User: An isoleucine in a loop of this target, an RNA-binding protein from a Lachnospiraceae bacterium, has several residues of a nanobody gathered around it. These are the sequences.

Target: MKGEFAGSVSGHDKGRIYVIIEEHEDSVMLCDGKHRTLDRLKKKNRKHVQIVKRHIFNEVIIEKLSGGEEVTDEEIKRAIRLYCRERGNDSILKGDRTGSN

Starting nanobody: QVQLVESGGGLVQAGGSLRLSCAASGSTSSIYAMGWYRQAPGKERELVAAILKGGGSTYYADSVKGRFTISRDNAKNTVYLQMNSLKPEDTAVYYCAALDLALEQVYWGQGTQVTVSS

Predicted structure:
């Protein structure tokens, strides 16, 4: 699931959106390009994240991760920005209807 | 600006085939990827297949793997979705989408209805 989005469903960062950088048996390593950059990944238990539906803008990150090109924090931030914009267009999203910040 | 025009939808019996086309026009030079979404009544729109501008990398949803093939004609700025072995659960409006990475924009077509009868 590298390059897919994950939403935190528990803890201090509940509701935050990440990109999955590494997948392990019981955990995932996460980046949002902002609070948790590529050099400071966040580890979360797999049970504490929800995998988000695949979208066309995931393909940018997945291509680079699978092709051995380096992904940047800016590219991660851009992908998350696109996801959040499209999520807002669907009006009602899990856990946050108004996009409160 | 980019306009997307889908065609090729229609009514087909289960086990049949359809080929969808999506032609892109306008300022298409920074389009990174194109793909197909579908939306069945009462369901959220879901990504079915995607192809990168280079044409090498493709994605398929698990529900369509082995039955659907996405392809691209770069000279025509057109993507195709060949849909084989159609099932009633494939019934949906199919939307073409294009990702313009430089503008951080996803463009959508108007959709084409695909109806698979049993």
């Amino acid at each position: 699931m590298k390059g897919e989005f994950a939403g935190s469903v528990s803890g201090h960062d509940k509701g935050r959106i990440y990109v999955i950088i590494e997948e392990h048996e019981d955990s995932v390593m996460l980046c949002d390009g902002k609070h948790r950059t590529l050099d400071r990944l966040k580890k979360k238990n797999r049970k504490h994240v929800q995998i988000v539906k695949r979208h066309i803008f995931n393909e940018v990150i997945i291509e680079k991760l699978s092709g051995g090109e380096e992904v940047t924090d800016e590219e991660i931030k851009r992908a998350i920005r696109l996801y959040c914009r499209e999520r807002g267009n669907d009006s009602i999203l899990k856990g946050d209807r108004t996009g409160s910040n | 600006q980019v306009q997307l025009v889908e065609s090729g939808g229609g009514l087909v019996q289960a086990g049949g085939s359809l080929r969808l086309s999506c032609a892109a026009s306008g300022s298409t030079s920074s389009i990174y990827a194109m793909g197909w979404y579908r939306q069945a009544p009462g369901k959220e729109r879901e990504l079915v297949a995607a192809i990168l501008k280079g044409g090498g990398s493709t994605y398929y949803a698990d529900s369509v793997k082995g039955r659907f093939t996405i392809s691209r004609d770069n000279a025509k700025n057109t993507v195709y979705l060949q849909m084989n072995s159609l099932k009633p659960e494939d019934t949906a409006v199919y939307y073409c989408a294009a990702l313009d990475l430089a503008l951080e924009q996803v463009y959508w077509g108007q959709g084409t209805q695909v109806t698979v009868s049993s």

What surrounds that isoleucine?

Expert: Target Ile56 lies in a loop running from Lys53 to Phe57. Nearby helices supply Glu59, Val60 and Glu63, along with Arg78, Arg81, Leu82, Arg85 and Glu86. Every structure and binding effect discussed here is predicted by computation, not measured. Numbering is sequential along each chain, without an antibody scheme. Edits are always to the binder, and each variant is compared with the parent sequence, the best design so far.

User: Take glycine 35 to phenylalanine, leucine 52 to glutamate and tyrosine 59 to lysine. Gly35 in CDR1 grazes target Ile56; in CDR2, Leu52 rests on target Glu63, and Tyr59 on target Arg54 and Glu59.

Expert: Predicted affinity decreases sharply, and no reliable pose emerges. Crowding near target Ile56 or repulsion from target Glu63 could contribute, but the edits cannot be separated.

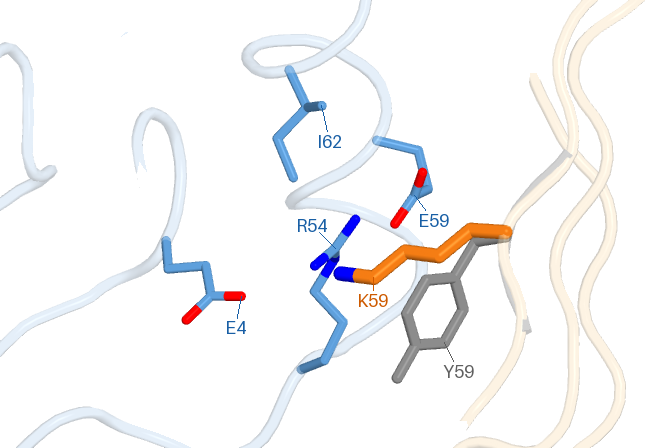
Tyrosine 59 to lysine, overlaid on the parent pose near target Arg54, Glu59 and Ile62, with the old side chain gray, the new orange and target residues blue. Each close-up shows one of several predicted models, with close polar atoms joined by dashes; the text follows the consensus of the predictions, so the two can differ.

User: What about tyrosine 32 to phenylalanine with glycine 35 to tryptophan? Tyr32, in CDR1, lies against target Val60.

Expert: This variant scores far below the parent sequence and cannot be placed with confidence. Losing a hydroxyl is modest, so I suspect the bulky tryptophan where glycine had no side chain.

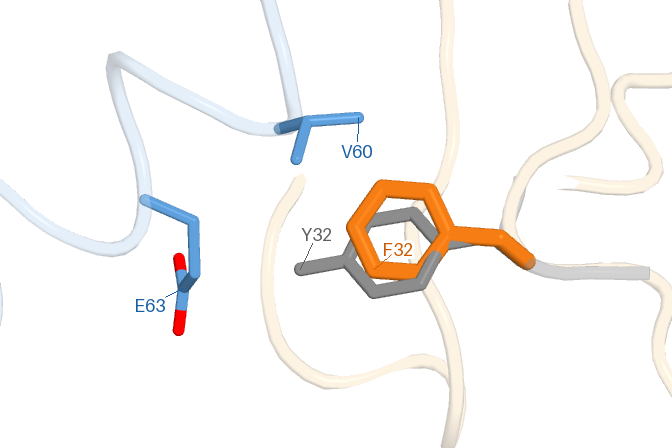
Tyrosine 32 to phenylalanine, overlaid on the parent pose beside target Val60 and Glu63.

User: And alanine 50 to valine with tyrosine 59 to tryptophan? Ala50, in CDR2, only brushes target Ile56 and Glu59.

Expert: The pair is predicted to be tolerated, with essentially no change, so the parent sequence stays. Val50 now meets target Glu59, while Trp59 keeps target Arg54, plausibly because either aromatic ring can lie against arginine. Small packing gains may offset the lost hydrogen bond from binder Ser57 to target Glu63 and salt bridge from binder Glu104 to target Arg85.

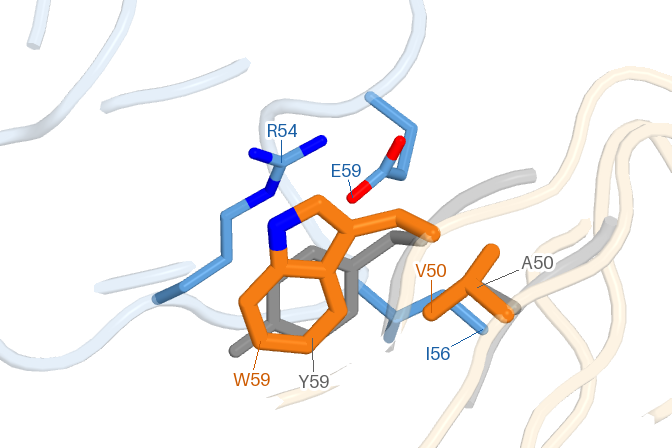
Tyrosine 59 to tryptophan and alanine 50 to valine, with target Arg54, Ile56 and Glu59.

User: Consider tyrosine 59 to glycine, glutamate 104 to glutamine and valine 106 to phenylalanine. In CDR3, Glu104 forms salt bridges with target Arg81 and Arg85, and Val106 touches target Phe57.

Expert: They are predicted to destabilize the complex greatly, leaving no dependable pose. Removing an aromatic ring and neutralizing the arginines' partner could both be costly.

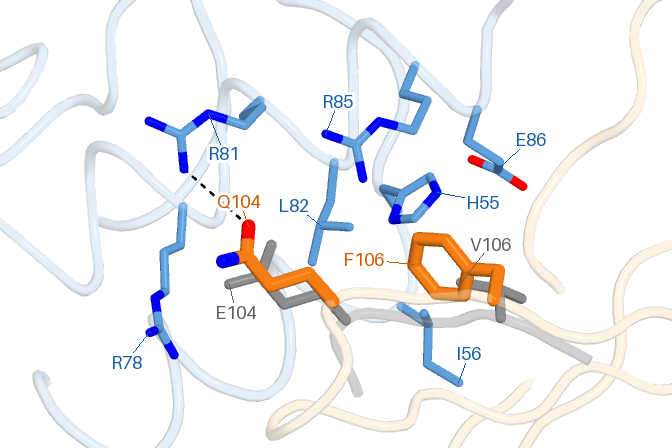
Glutamate 104 to glutamine and valine 106 to phenylalanine, near target Ile56, Arg81, Arg85 and Glu86.

User: How about leucine 101 to serine and glutamine 105 to leucine, both in CDR3? Leu101 sits against target Val60 and Arg78; Gln105 skims target Leu82.

Expert: The combination is predicted to be very damaging. The binder shifts, Ser101 finds no lasting partner, Leu105 only grazes target Arg85, and binder Glu104 loses its salt bridge to that arginine. Serine may offer too little nonpolar surface here.

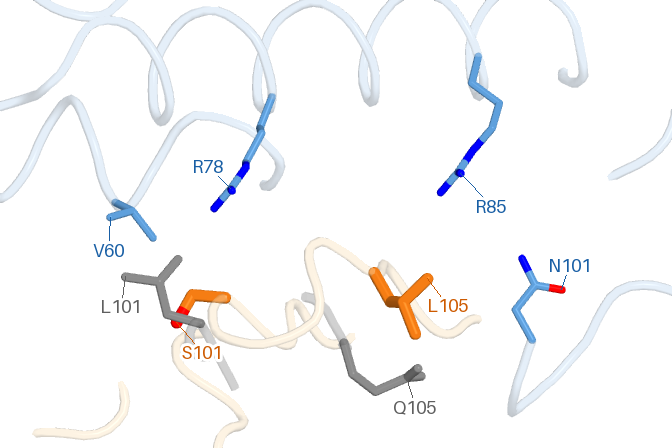
Leucine 101 to serine and glutamine 105 to leucine, with target Val60, Arg78 and Arg85.

User: Suppose we make leucine 52 to phenylalanine and lysine 53 to leucine. Leu52 contacts target Glu63, while binder Lys53 has no consistent partner.

Expert: Predicted affinity decreases. Phe52 still meets target Glu63, and Leu53 makes no stable contact either. Binder Tyr37 loses its packing against target His55, and binder Tyr59 against target Glu59, so the edits may unsettle the surrounding fit.

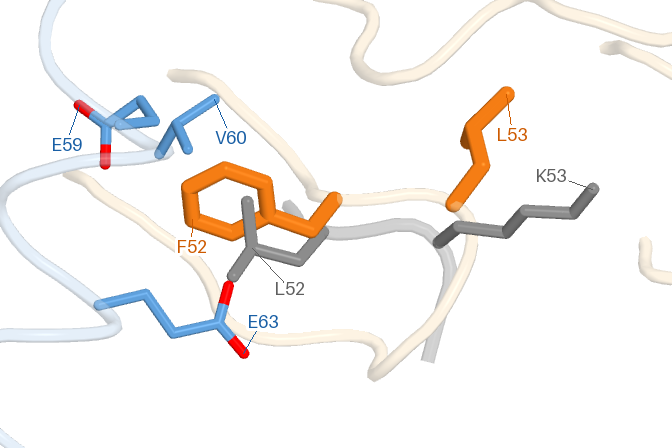
Leucine 52 to phenylalanine and lysine 53 to leucine, near target Glu59, Val60 and Glu63.

User: What of alanine 33 to histidine and leucine 99 to tryptophan? Ala33 in CDR1 and Leu99 in CDR3 both press on target Ile56, and Leu99 also reaches target Phe57.

Expert: The variant scores well below the parent sequence, with no trustworthy pose. Two larger rings probably overfill the space around target Ile56.

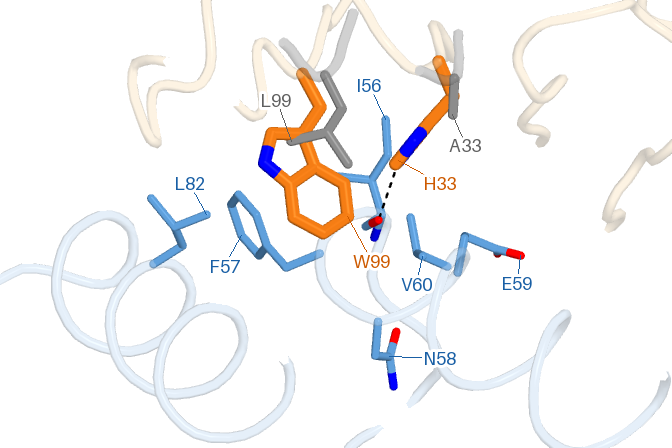
Leucine 99 to tryptophan and alanine 33 to histidine, around target Ile56, Phe57 and Val60.

User: Take serine 57 to threonine with leucine 99 to arginine. Ser57, in CDR2, hydrogen-bonds to target Glu63.

Expert: A large predicted destabilization follows, and the binder's placement is uncertain. Threonine keeps a hydroxyl, so the likelier problem is a charge replacing leucine against hydrophobic target Ile56 and Phe57.

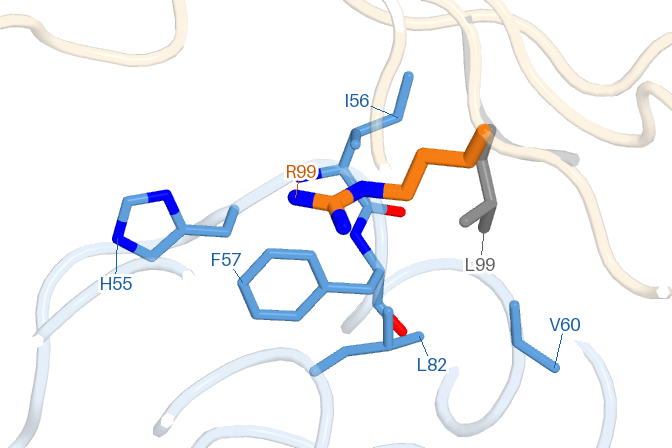
Leucine 99 to arginine, overlaid on the parent pose near target Ile56, Phe57 and Leu82.

User: And tyrosine 59 to glutamine with valine 106 to isoleucine? The tyrosine covers target Arg54 and Glu59, the valine target Phe57.

Expert: These edits are predicted to be damaging. Ile106 keeps target Phe57 and adds Glu86, but Gln59 leaves target Arg54 and makes only glancing contacts. Framework Leu47 also slides from target Arg54 and His55 toward Ile56 and Glu59. The aromatic ring may help seat this edge.

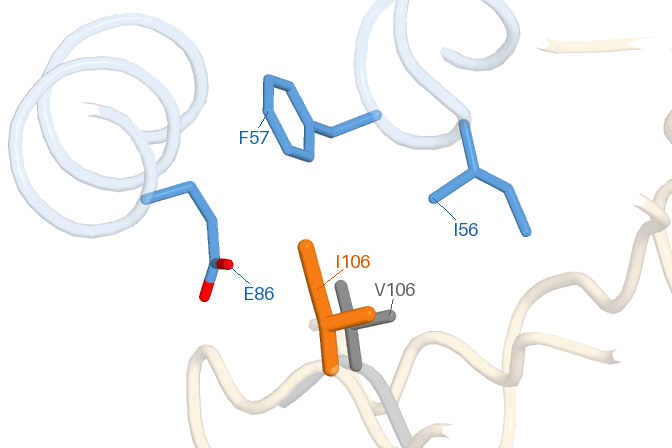
Valine 106 to isoleucine, beside target Ile56, Phe57 and Glu86.

User: What happens with glycine 35 to isoleucine and leucine 52 to tyrosine, which start beside target Ile56 and Glu63 respectively?

Expert: Predicted affinity decreases steeply, and no convincing pose is found. Another enlargement at binder position 35 suggests limited room there, though the tyrosine could share the blame.

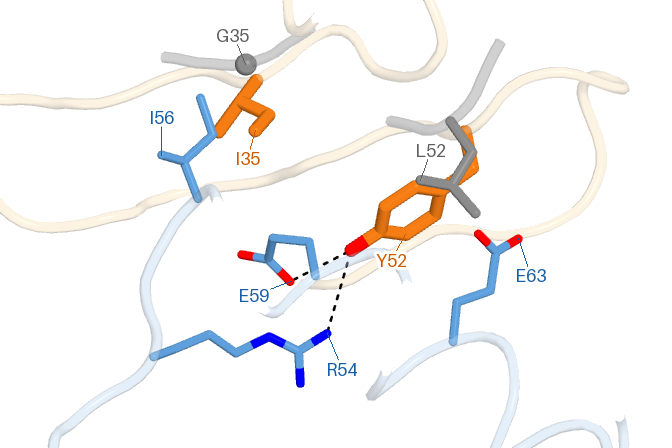
Leucine 52 to tyrosine and glycine 35 to isoleucine, with target Arg54, Ile56, Glu59 and Glu63.

User: Consider glycine 55 to serine, glutamine 105 to glutamate and valine 106 to serine. Gly55, in CDR2, has no regular contact; Gln105 skims target Leu82, and Val106 lies on target Phe57.

Expert: Together they are predicted to stabilize the complex, and all three carry forward as the new parent sequence. Ser55 hydrogen-bonds to target Glu63 and Ser106 to target Glu86, while Glu105 still only skims target Leu82. Binder Leu101 trades target Val60 for Glu75 and Ala79. Small hydroxyl donors suit carboxylates, which may explain the gain, although no edit is isolated.

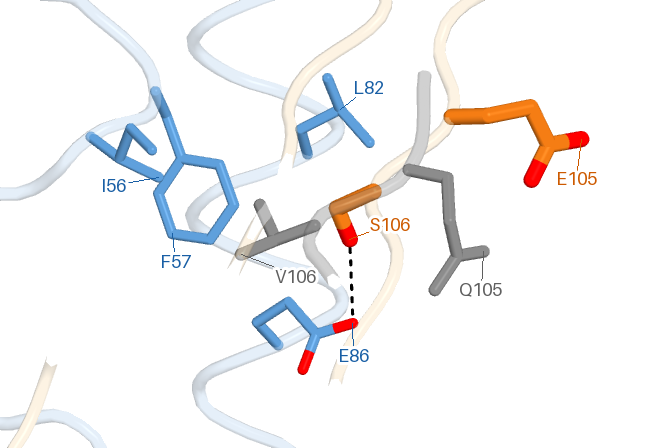
Valine 106 to serine and glutamine 105 to glutamate, near target Phe57, Leu82 and Glu86.

User: From there, what about leucine 52 to asparagine, leucine 103 to arginine and serine 106 to valine? Leu52 meets target Glu63, Leu103 in CDR3 has no steady partner, and Ser106 bonds to target Glu86.

Expert: This scores below the parent sequence. Asn52 hardly reaches target Glu63, and Arg103 finds no partner. Val106 touches target Phe57 and Glu86 but cannot supply the hydrogen bond, and framework Glu44 loses its salt bridge to target Lys53. Any of these losses could matter.

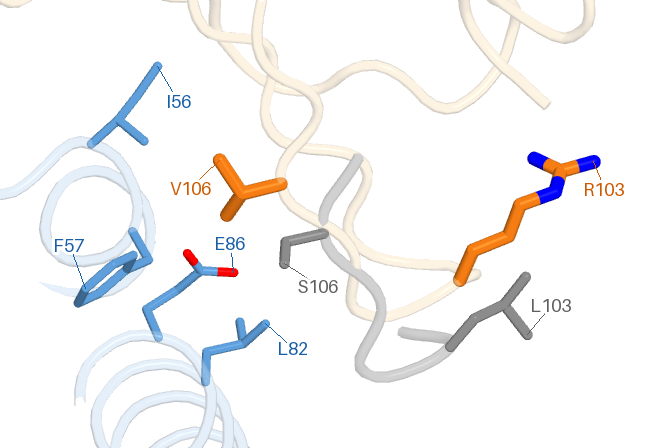
Serine 106 to valine and leucine 103 to arginine, with target Phe57, Leu82 and Glu86.

User: Take alanine 33 to isoleucine, leucine 52 to arginine and glutamate 105 to isoleucine. The old residues touch target Ile56, Glu63 and, faintly, Leu82 respectively.

Expert: The set is predicted to be severely damaging and yields no credible pose. A branched side chain at binder position 33 might crowd target Ile56, but this variant cannot identify the cause.

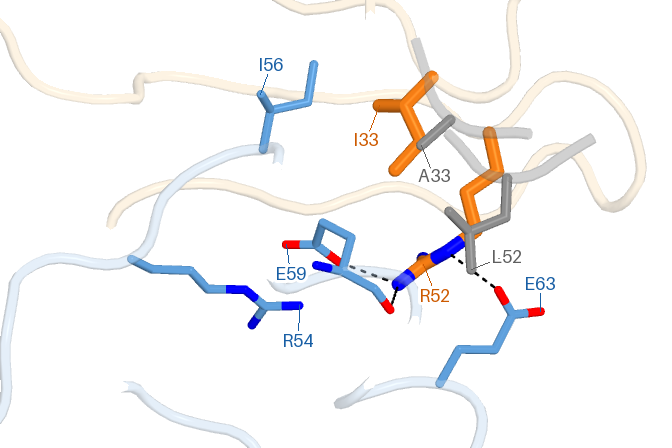
Leucine 52 to arginine and alanine 33 to isoleucine, near target Arg54, Ile56, Glu59 and Glu63.

User: How do tyrosine 59 to alanine and glutamate 104 to isoleucine fare? Tyr59 rests on target Arg54; Glu104 lies along target Arg78 and Leu82 and pairs with Arg81 and Arg85.

Expert: Predicted affinity decreases greatly, and the binder moves. Ala59 contacts target Glu59 instead of Arg54. Ile104 retains target Arg78 and Leu82 but cannot form salt bridges, suggesting that packing alone does not replace the charge, though the missing ring may also count.

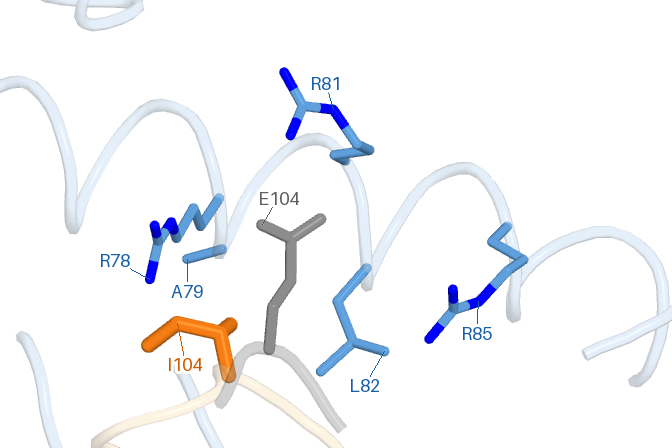
Glutamate 104 to isoleucine, among target Arg78, Arg81, Leu82 and Arg85.

User: And alanine 97 to arginine with leucine 99 to arginine? Ala97, in CDR3, grazes target Ile56, and Leu99 covers both it and target Phe57.

Expert: They are predicted to destabilize the complex strongly, with no reliable placement. Burying two long, positive side chains against a hydrophobic patch is probably expensive.

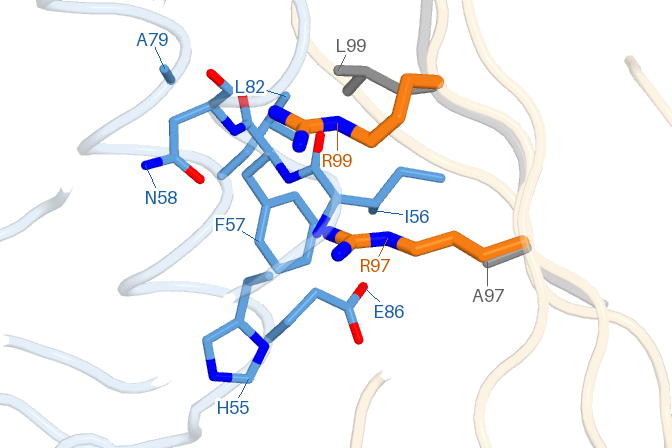
Leucine 99 to arginine and alanine 97 to arginine, overlaid on the parent pose near target Ile56, Phe57 and Leu82.

User: What about tyrosine 32 to threonine and glycine 35 to leucine, next to target Val60 and Ile56 respectively?

Expert: The variant scores far below the parent sequence. Thr32 keeps target Val60 and Leu35 reaches target Phe57, but the pose is displaced. Binder Ala33 leaves target Ile56, and framework Tyr37 loses its hydrogen bonds to target His55 and the Ile56 backbone. The leucine may push the target loop out of its seat.

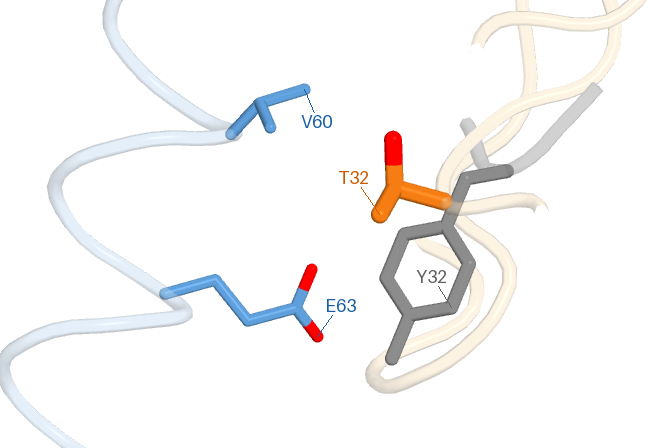
Tyrosine 32 to threonine, beside target Val60 and Glu63.

User: Consider tyrosine 32 to tryptophan, serine 57 to isoleucine and leucine 101 to methionine. Tyr32 meets target Val60, Ser57 now only brushes target Glu63, and Leu101 contacts target Glu75, Arg78 and Ala79.

Expert: Predicted affinity decreases by a wide margin. With no dependable pose, there are no contacts to explain why.

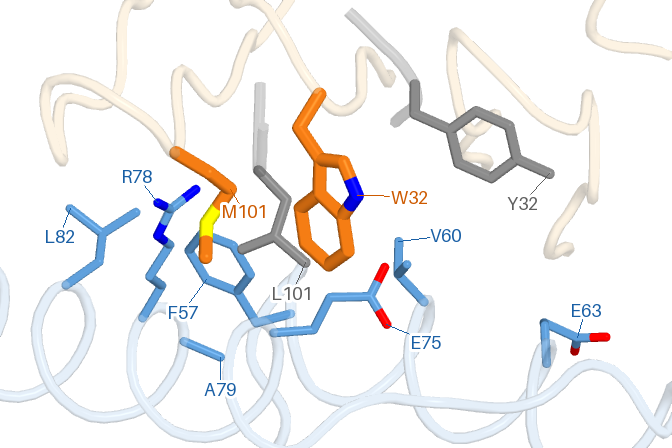
Leucine 101 to methionine and tyrosine 32 to tryptophan, near target Val60, Glu63, Arg78 and Ala79.

User: And leucine 52 to arginine with leucine 101 to proline? Leu52 lies on target Glu63, and Leu101 on target Glu75, Arg78 and Ala79.

Expert: The pair is predicted to be advantageous, and both edits are kept. Arg52 stays against target Glu63 and forms a salt bridge with Glu59, despite nearby positive Arg54. Pro101 settles on target Val60, and binder Tyr32 gains a hydrogen bond to target Glu63. Arginine plausibly complements the acidic helix, while proline may stiffen CDR3 and preserve nonpolar contact. Arginine's earlier poor showing may therefore reflect the edits accompanying it.

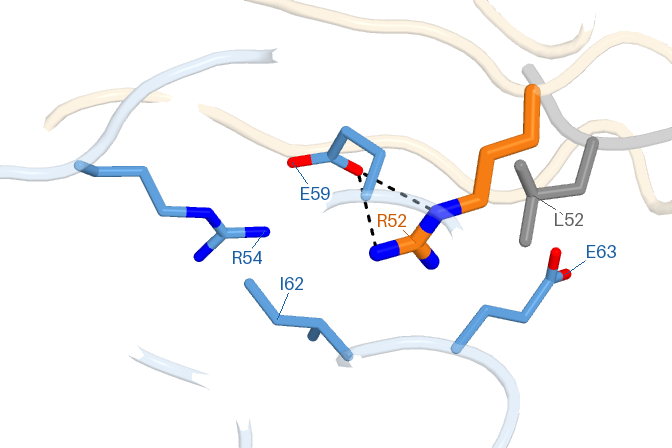
Leucine 52 to arginine, with target Arg54, Glu59, Ile62 and Glu63.

User: Which design is best overall?

Expert: That variant, which scores far above the starting nanobody and has a confidently predicted interface. It carries Arg52, Ser55, Pro101, Glu105 and Ser106.

Final nanobody: QVQLVESGGGLVQAGGSLRLSCAASGSTSSIYAMGWYRQAPGKERELVAAIRKGSGSTYYADSVKGRFTISRDNAKNTVYLQMNSLKPEDTAVYYCAALDPALEESYWGQGTQVTVSS

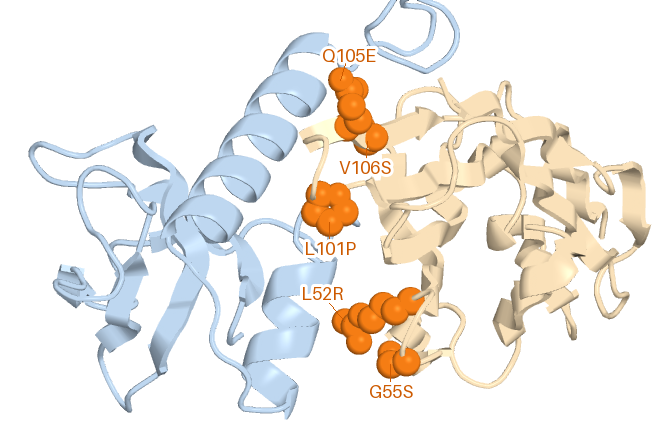
The whole final complex, with the target pale blue, the binder pale orange and side chains that differ from the start as orange spheres.

User: So what does this target want from a binder?

Expert: The predictions favor a snug, uncharged seat for target Ile56 and Phe57, with binder Leu99 against both, Tyr37 hydrogen-bonding to the loop, and small residues at 33 and 35. They favor an aromatic at binder position 59, with Leu47, against target Arg54, and a nonpolar residue such as Pro101 on target Val60.

Around that core, they favor complementary polar groups: binder Glu104 beside target Arg81 and Arg85, binder Glu44 with target Lys53, binder Arg52 with target Glu59, and hydroxyls at binder 32, 55 and 57 for target Glu63 and at 106 for target Glu86.

Because every variant combines edits, these preferences are inferences. The predictions argue against bulk at binder 33 and 35, arginine or tryptophan at 99, losing the ring at 59, and removing the negative charge at 104.